Designing a minibinder for ribosomal protein bS16

The target is small ribosomal subunit protein bS16 from Chloroflexota.

Target sequence: MVRLRLKRIGAKKQPSYRVIAIDKEAPRDGRALDVVGQYNPRTQPETIELDEARVYHWLSVGAQPSESVVVLLKKMGTYERFERFKAGEDVEVLVAEYQKVEAARKINPQTRRDDIAANKKKAEKAEA

Starting binder sequence: SPRYARRLRRLARRLIRLRRRVKRAYARYRRAEHRSRDSEEIDRALRRFKRLDDRYYRLYVRIYREMGKAGSDDEPVVREARRVLDA

Modelled complex:
């Protein structure tokens, strides 16, 4: 059985993760079958980057995402696009839509509470 | 068209054979991971699996694209190909 899970790759106080496909019964230090994404909770907004074409593949062959991976897939709308993939929609169209979702997170950093608040305060002082 | 139907059936049969090869390559990788002390042997088995799995997925996507060129989704060969993709 294949699982999709997070593999920690960041420094002890700076966690960063790869999203990997791995055999459930692989040895503790076993090899990843595939790397399908990156998650960095320390950036603002948090970095979620998925190779959705590869994610659809693993999901279609029965890979089981961990709870942490499920959260990421839901945030990016991956499950809705996966249902469209299973219904026969072109993977290139779906990936193009995903790329727009990913890009919009970088352009609109509304998930960065501290940065948003600081920028508003600075802008209001400059105009006053 | 009879030519279209033959082409699509040929692609679908190719996918079935490739899926079997992928499964065998995966099993070989798992055996090497458990039994081998030679890191290079395990890496070779994994690379072979990944290569075949990538070819399988590319063919899978190609078959779907070829089905989209049919004049009707009701054609028996299109339904047959969809069953193979969904398996």

All structures and binding outcomes here are computed predictions, and none has been measured.

Round 1 changes the binder's second helix by I42E, K50N, Y57L and R65K. What follows is a large loss of predicted binding. Beforehand, binder I42 rests on target R31, binder K50 on target L33, and binder Y57 on target A53 and H57, while binder R65 has no steady partner. The variant cannot be placed reliably on the target, and no single change can take the blame. The starting binder remains the working design.

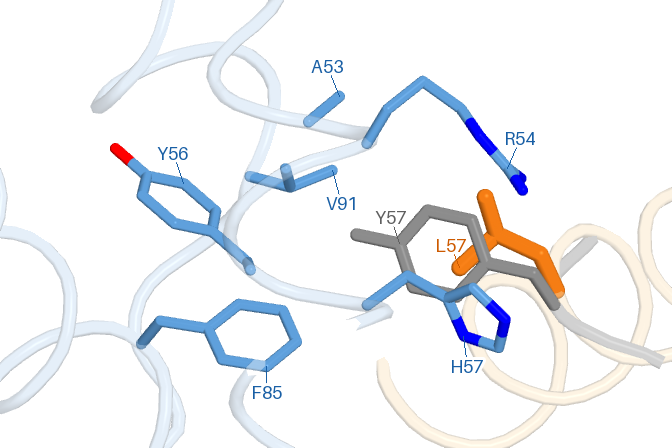
Y57L laid onto the earlier pose, with the old side chain gray, the new one orange, and target residues including A53, H57 and F85 blue. The close-ups each come from a single predicted structure, whose polar contacts are dashed; some don't hold up in repeat predictions, and the text doesn't count them.

In round 2, if the binder receives Y57F, it is predicted to bind more strongly. Removing the hydroxyl gives up a hydrogen bond to the backbone of target A53, but the ring still lies against target A53 and H57 and now reaches target F85. In the third helix, binder R82 gains a hydrogen bond to the backbone of target K86. The patch around the ring apparently prefers a purely nonpolar aromatic. Y57F joins the working design.

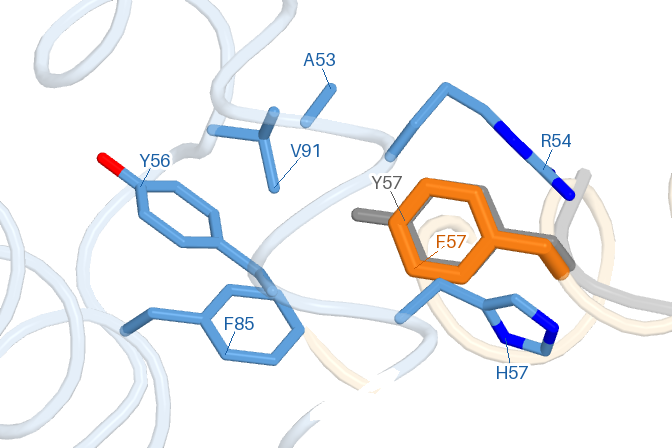
Y57F among target A53, Y56, H57 and F85.

Round 3 tries Y64T, whose predicted effect on binding, judged against the working design, is an improvement. The tyrosine, late in the second helix, lies against target K86 and G88 and hydrogen bonds to the K86 backbone. Threonine only grazes target G88. Lost contacts do not explain a gain, though a smaller side chain may let the helix settle more comfortably. The change is kept.

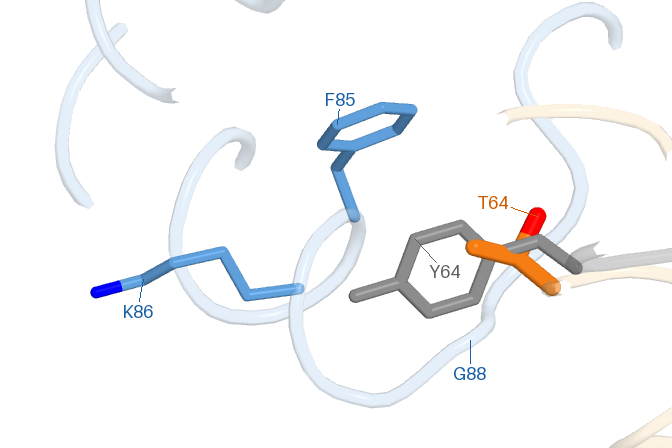
Y64T beside target F85, K86 and G88.

In round 4, the L46E variant seems, as modelled, to bind far less strongly than the working design. Binder L46, in the second helix, leans on target R31, and with glutamate there no dependable bound arrangement emerges. An acid beside arginine can look attractive, but arginine also has a hydrocarbon stem, which leucine probably helps to cover. The leucine stays.

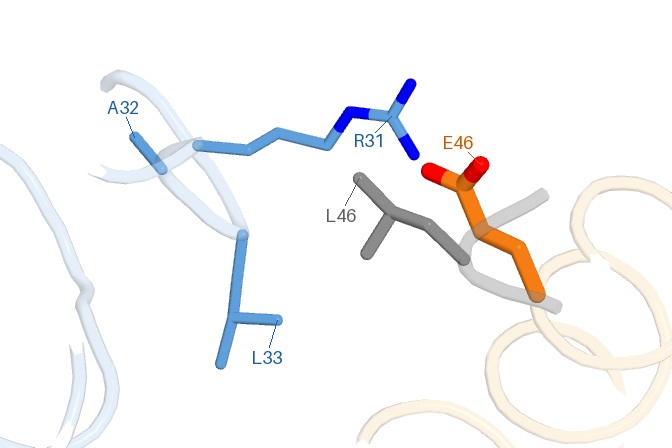
L46E near target R31, A32 and L33.

When round 5 puts D53A and R82H into the binder, predicted affinity falls sharply. Binder D53, midway along the second helix, forms a salt bridge with target R54 and a hydrogen bond with target H57, whereas alanine just brushes H57. Histidine at binder position 82 loses the hydrogen bond to target K86. Elsewhere, binder K50 and Y56 gain contacts, but binder E33 loses its salt bridge to target R31. The lost polar links may explain the result, although the two changes cannot be separated here. Neither is kept.

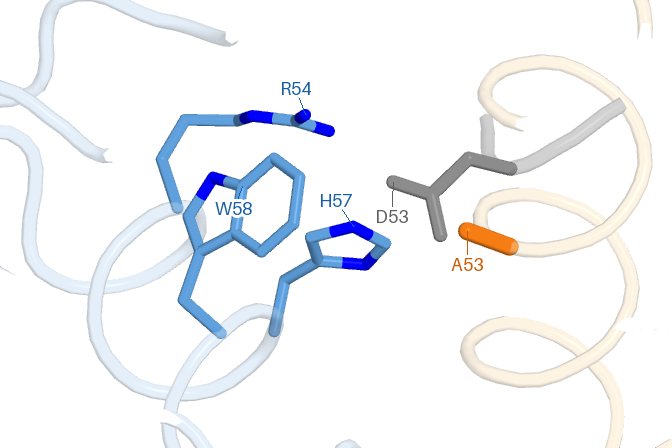
D53A facing target R54, H57 and W58.

Round 6 alters the binder by R30Y, L46K, Y56H and Y60R, and the computed result is severely impaired binding. The changes remove the salt bridge from binder R30 to target D23 and replace the side chains lying on target R31, H57 and F85. The variant has no trustworthy placement. Lysine beside target R31 could repel it, but that is only one candidate cause. The set is discarded.

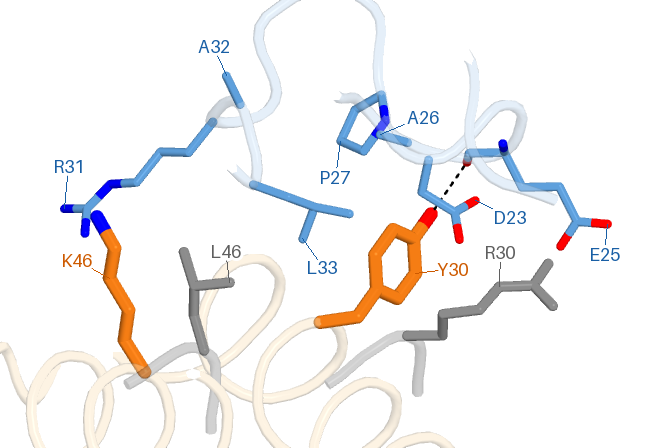
R30Y and L46K with target D23, E25, R31 and L33.

If the binder takes D43E, as in round 7, it is expected to bind less strongly. Binder D43, early in the second helix, makes a salt bridge with target R31. Glutamate keeps the bridge and also rests against the arginine, so the contacts do not explain the decline. Perhaps the longer, more flexible side chain costs more to hold in place. Aspartate is retained.

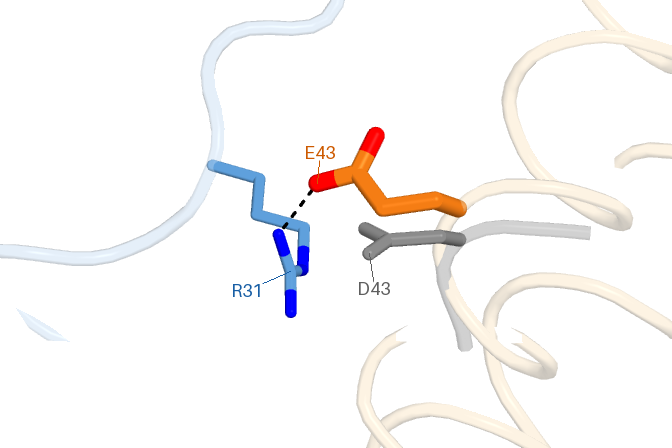
D43E next to target R31.

The effect of Y26K in round 8 is a reduction in predicted binding. Binder Y26, in the first helix, hydrogen bonds to target D23 and lies against target D23 and L33. Lysine offers a salt bridge to that aspartate but gives up the packing. An exposed ion pair competes with water and may be worth less than a ring that both covers surface and hydrogen bonds. The working design keeps its tyrosine.

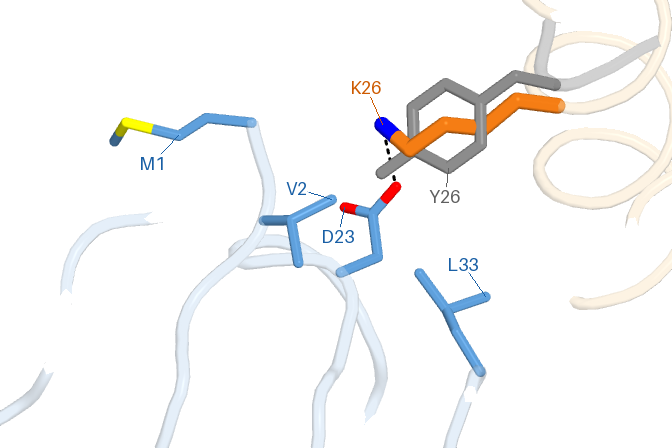
Y26K beside target M1, V2, D23 and L33.

Round 9 pairs Y29F with I42T, and the modelled variant appears to bind more weakly. Binder F29 keeps the tyrosine's contact with target L33 and adds target R31, while the shorter T42 scarcely reaches that arginine. Its polar partners also shift, with binder R37 and D38 replacing binder E33 and S39. This rearrangement may be unfavorable, but either change could cause it. Both are dropped.

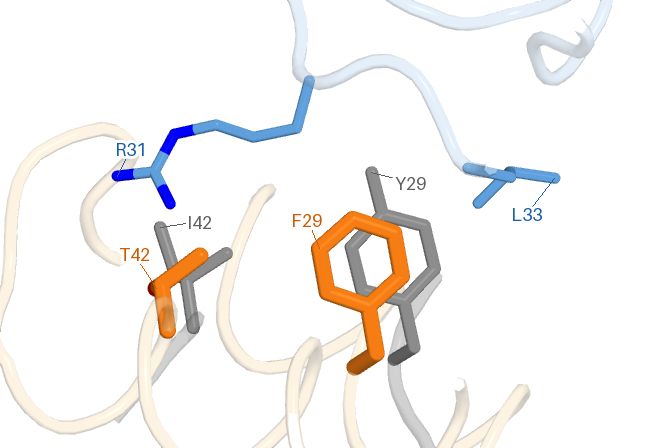
Y29F and I42T around target R31 and L33.

With F49E and D53L in the binder for round 10, computed affinity drops steeply. Binder F49 sits on target L33 and W58, a hydrophobic surface likely to suit a carboxylate poorly. Leucine at binder position 53 cannot reproduce the polar links to target R54 and H57. No convincing complex is found, so each change's share is unknown, and the working design stands.

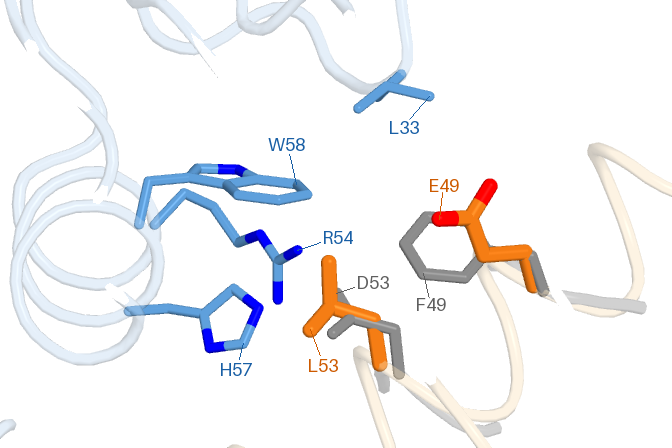
F49E and D53L laid onto the earlier pose, with target L33, R54, H57 and W58.

Round 11 changes the binder by I42E alone, and a large impairment of predicted binding follows. The glutamate trades isoleucine's packing on target R31 for a salt bridge, but binder E33, S39 and L46 lose their respective salt bridge, hydrogen bond and packing with the same arginine. The new acid seems to compete with an existing network. This change alone could have accounted for the loss in round 1, and it is rejected.

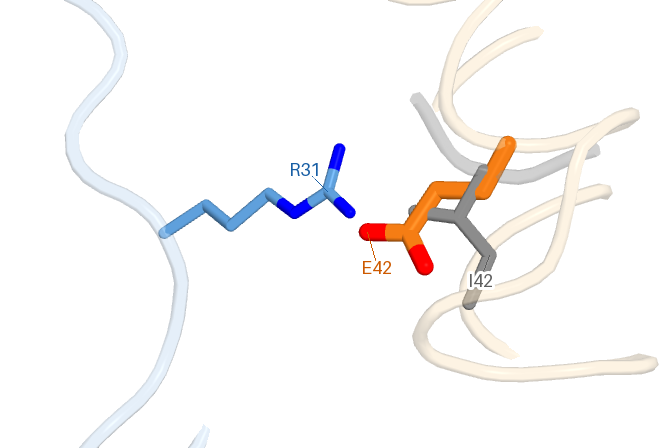
I42E beside target R31.

In round 12, if the binder is given R28A, H34F, D53A and M67I, it is predicted to bind more tightly. Binder H34, in the first helix, only skims target E25, whereas phenylalanine spreads across target D23, E25 and A26. Binder position 28 has no steady contact before or after, and binder I67 comes just within reach of target K86 and A87. D53A again sacrifices its polar links, while binder K50 again gains packing and a backbone hydrogen bond at target L33. The new ring is a plausible contributor, though it is not tested alone, and binder D53 is evidently dispensable in this setting. All four changes are carried forward.

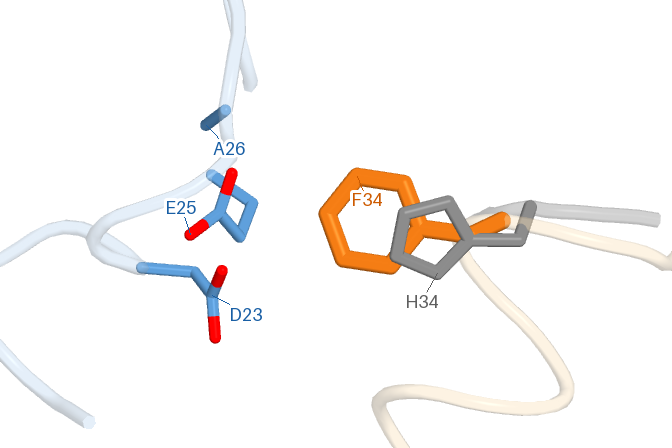
H34F alongside target D23, E25 and A26.

Round 13 makes K50R, and its computed effect against the new working design is a large reduction in binding. Arginine keeps the hydrogen bond to the backbone of target L33 and adds a salt bridge to target D34. However, it loses lysine's packing on that leucine and brings positive charge close to target R54. Farther along the helix, binder F57, Y60 and T64 lose contacts, suggesting that repulsion or extra bulk shifts the helix. Lysine stays.

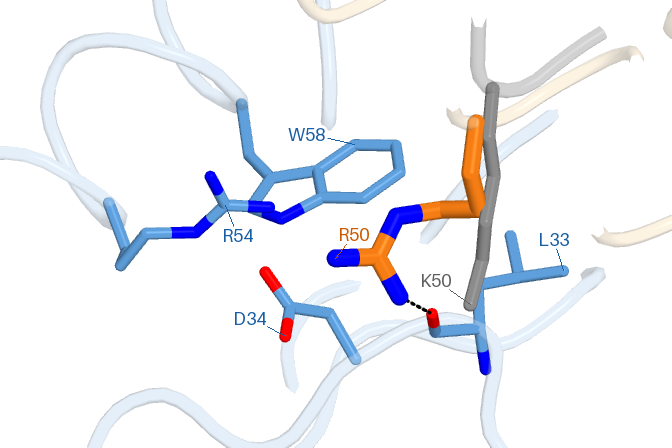
K50R among target L33, D34, R54 and W58.

The round 14 variant, with Y56F and R82H, seems in the prediction to bind more strongly. Binder F56 covers target S60 and V61 just as the tyrosine does, without a hydroxyl to accommodate. Binder H82 settles against target K86, which the arginine by now hardly reaches, and binder I67 closes onto target A87. Less positive charge near the target lysine may help, but the credit belongs to the pair, and both are kept. The two changes rejected in round 5 are now in the working design, which shows how much context matters.

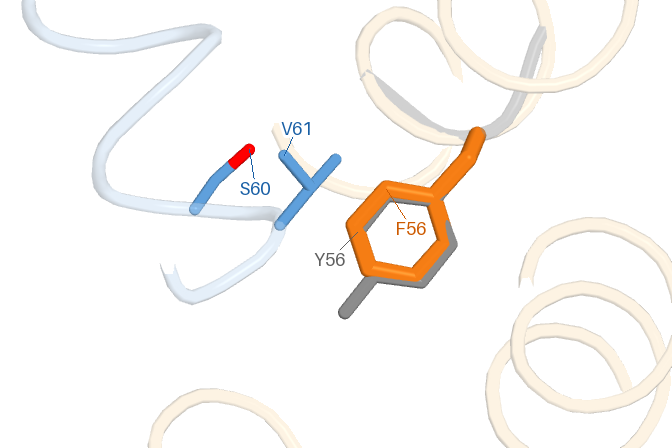
Y56F against target S60 and V61.

When round 15 introduces E33Y and T64V, predicted affinity falls. Binder Y33 replaces the salt bridge to target R31 with a hydrogen bond to its backbone. Binder V64 keeps threonine's contacts with target F85 and K86 and adds target G88, but binder K50 and I67 lose their packing on target L33 and A87. The missing charge pair is a reasonable suspect, although valine may contribute. Neither change is adopted.

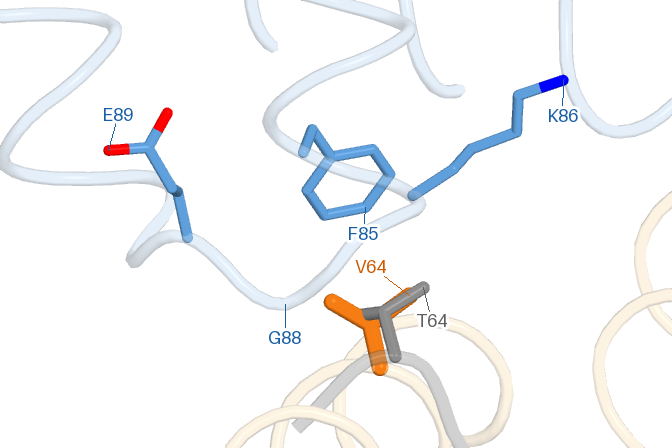
T64V near target F85, K86, G88 and E89.

Round 16 modifies the binder by I42Q and G68N, and the modelled consequence is weaker binding. Glutamine, like isoleucine at this stage, makes only glancing contact with target R31. Binder N68, late in the second helix, presses on target G88, while its neighbor I67 leaves target A87. Binder E33 and F34 also lose some packing. Either change may disturb the fit of nearby residues, and both are set aside.

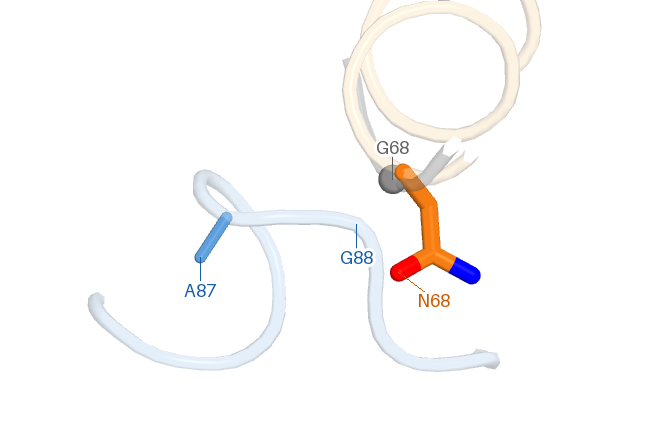
G68N beside target A87 and G88.

If the binder carries K23R, A28R, Y29F and K50R, as in round 17, it is expected to bind less strongly. Binder positions 23 and 28 have no steady target partner, and binder F29 preserves the contact with target L33. Binder R50 again gives up packing on that leucine and approaches target R54, while binder E33 loses its salt bridge to target R31. Round 13 makes K50R the likeliest cause, though the loss is smaller here. The working design is unchanged.

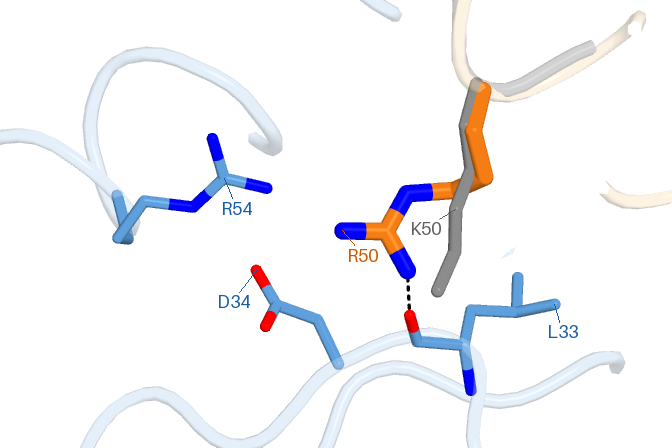
K50R with target L33, D34 and R54.

The best design overall comes from round 14. It carries R28A, H34F, D53A, Y56F, Y57F, Y64T, M67I and R82H, has a confidently modelled interface, and is predicted to bind far better than the starting binder.

Final binder sequence: SPRYARRLRRLARRLIRLRRRVKRAYAAYRRAEFRSRDSEEIDRALRRFKRLADRFFRLYVRITREIGKAGSDDEPVVREAHRVLDA

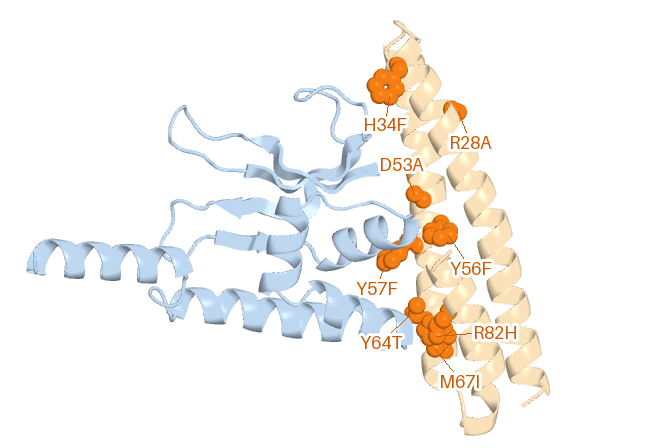
The final complex, with the target pale blue, the binder pale orange, and side chains that differ from the start as orange spheres.

The predictions favor a binder whose second helix presents an aromatic face: F49 on target W58, F56 on target S60 and V61, and F57 and Y60 around target F85. The clearest evidence is for phenylalanine at binder position 57 and the small threonine at 64, each an improvement alone. Binder I67 and H82 extend this surface to target A87 and K86, and binder D54 and D86 pair with target R54 and K86, though none is tested individually. On the first helix, the favored design surrounds target D23 with binder Y26, R30 and F34, combining a hydrogen bond, a positive charge and ring packing.

Around target R31, the predictions favor acids at binder positions 33 and 43, with the shorter aspartate at 43, and hydrophobic side chains at 42 and 46, even though these last have little direct contact in the final model. They favor lysine at binder position 50, against target L33. The binder changes they argue against are extra acids at 42 or 46, arginine at 50 and lysine in place of the ring at 26. On this target, a new salt bridge is predicted to be a poor trade when it costs existing packing or displaces established partners.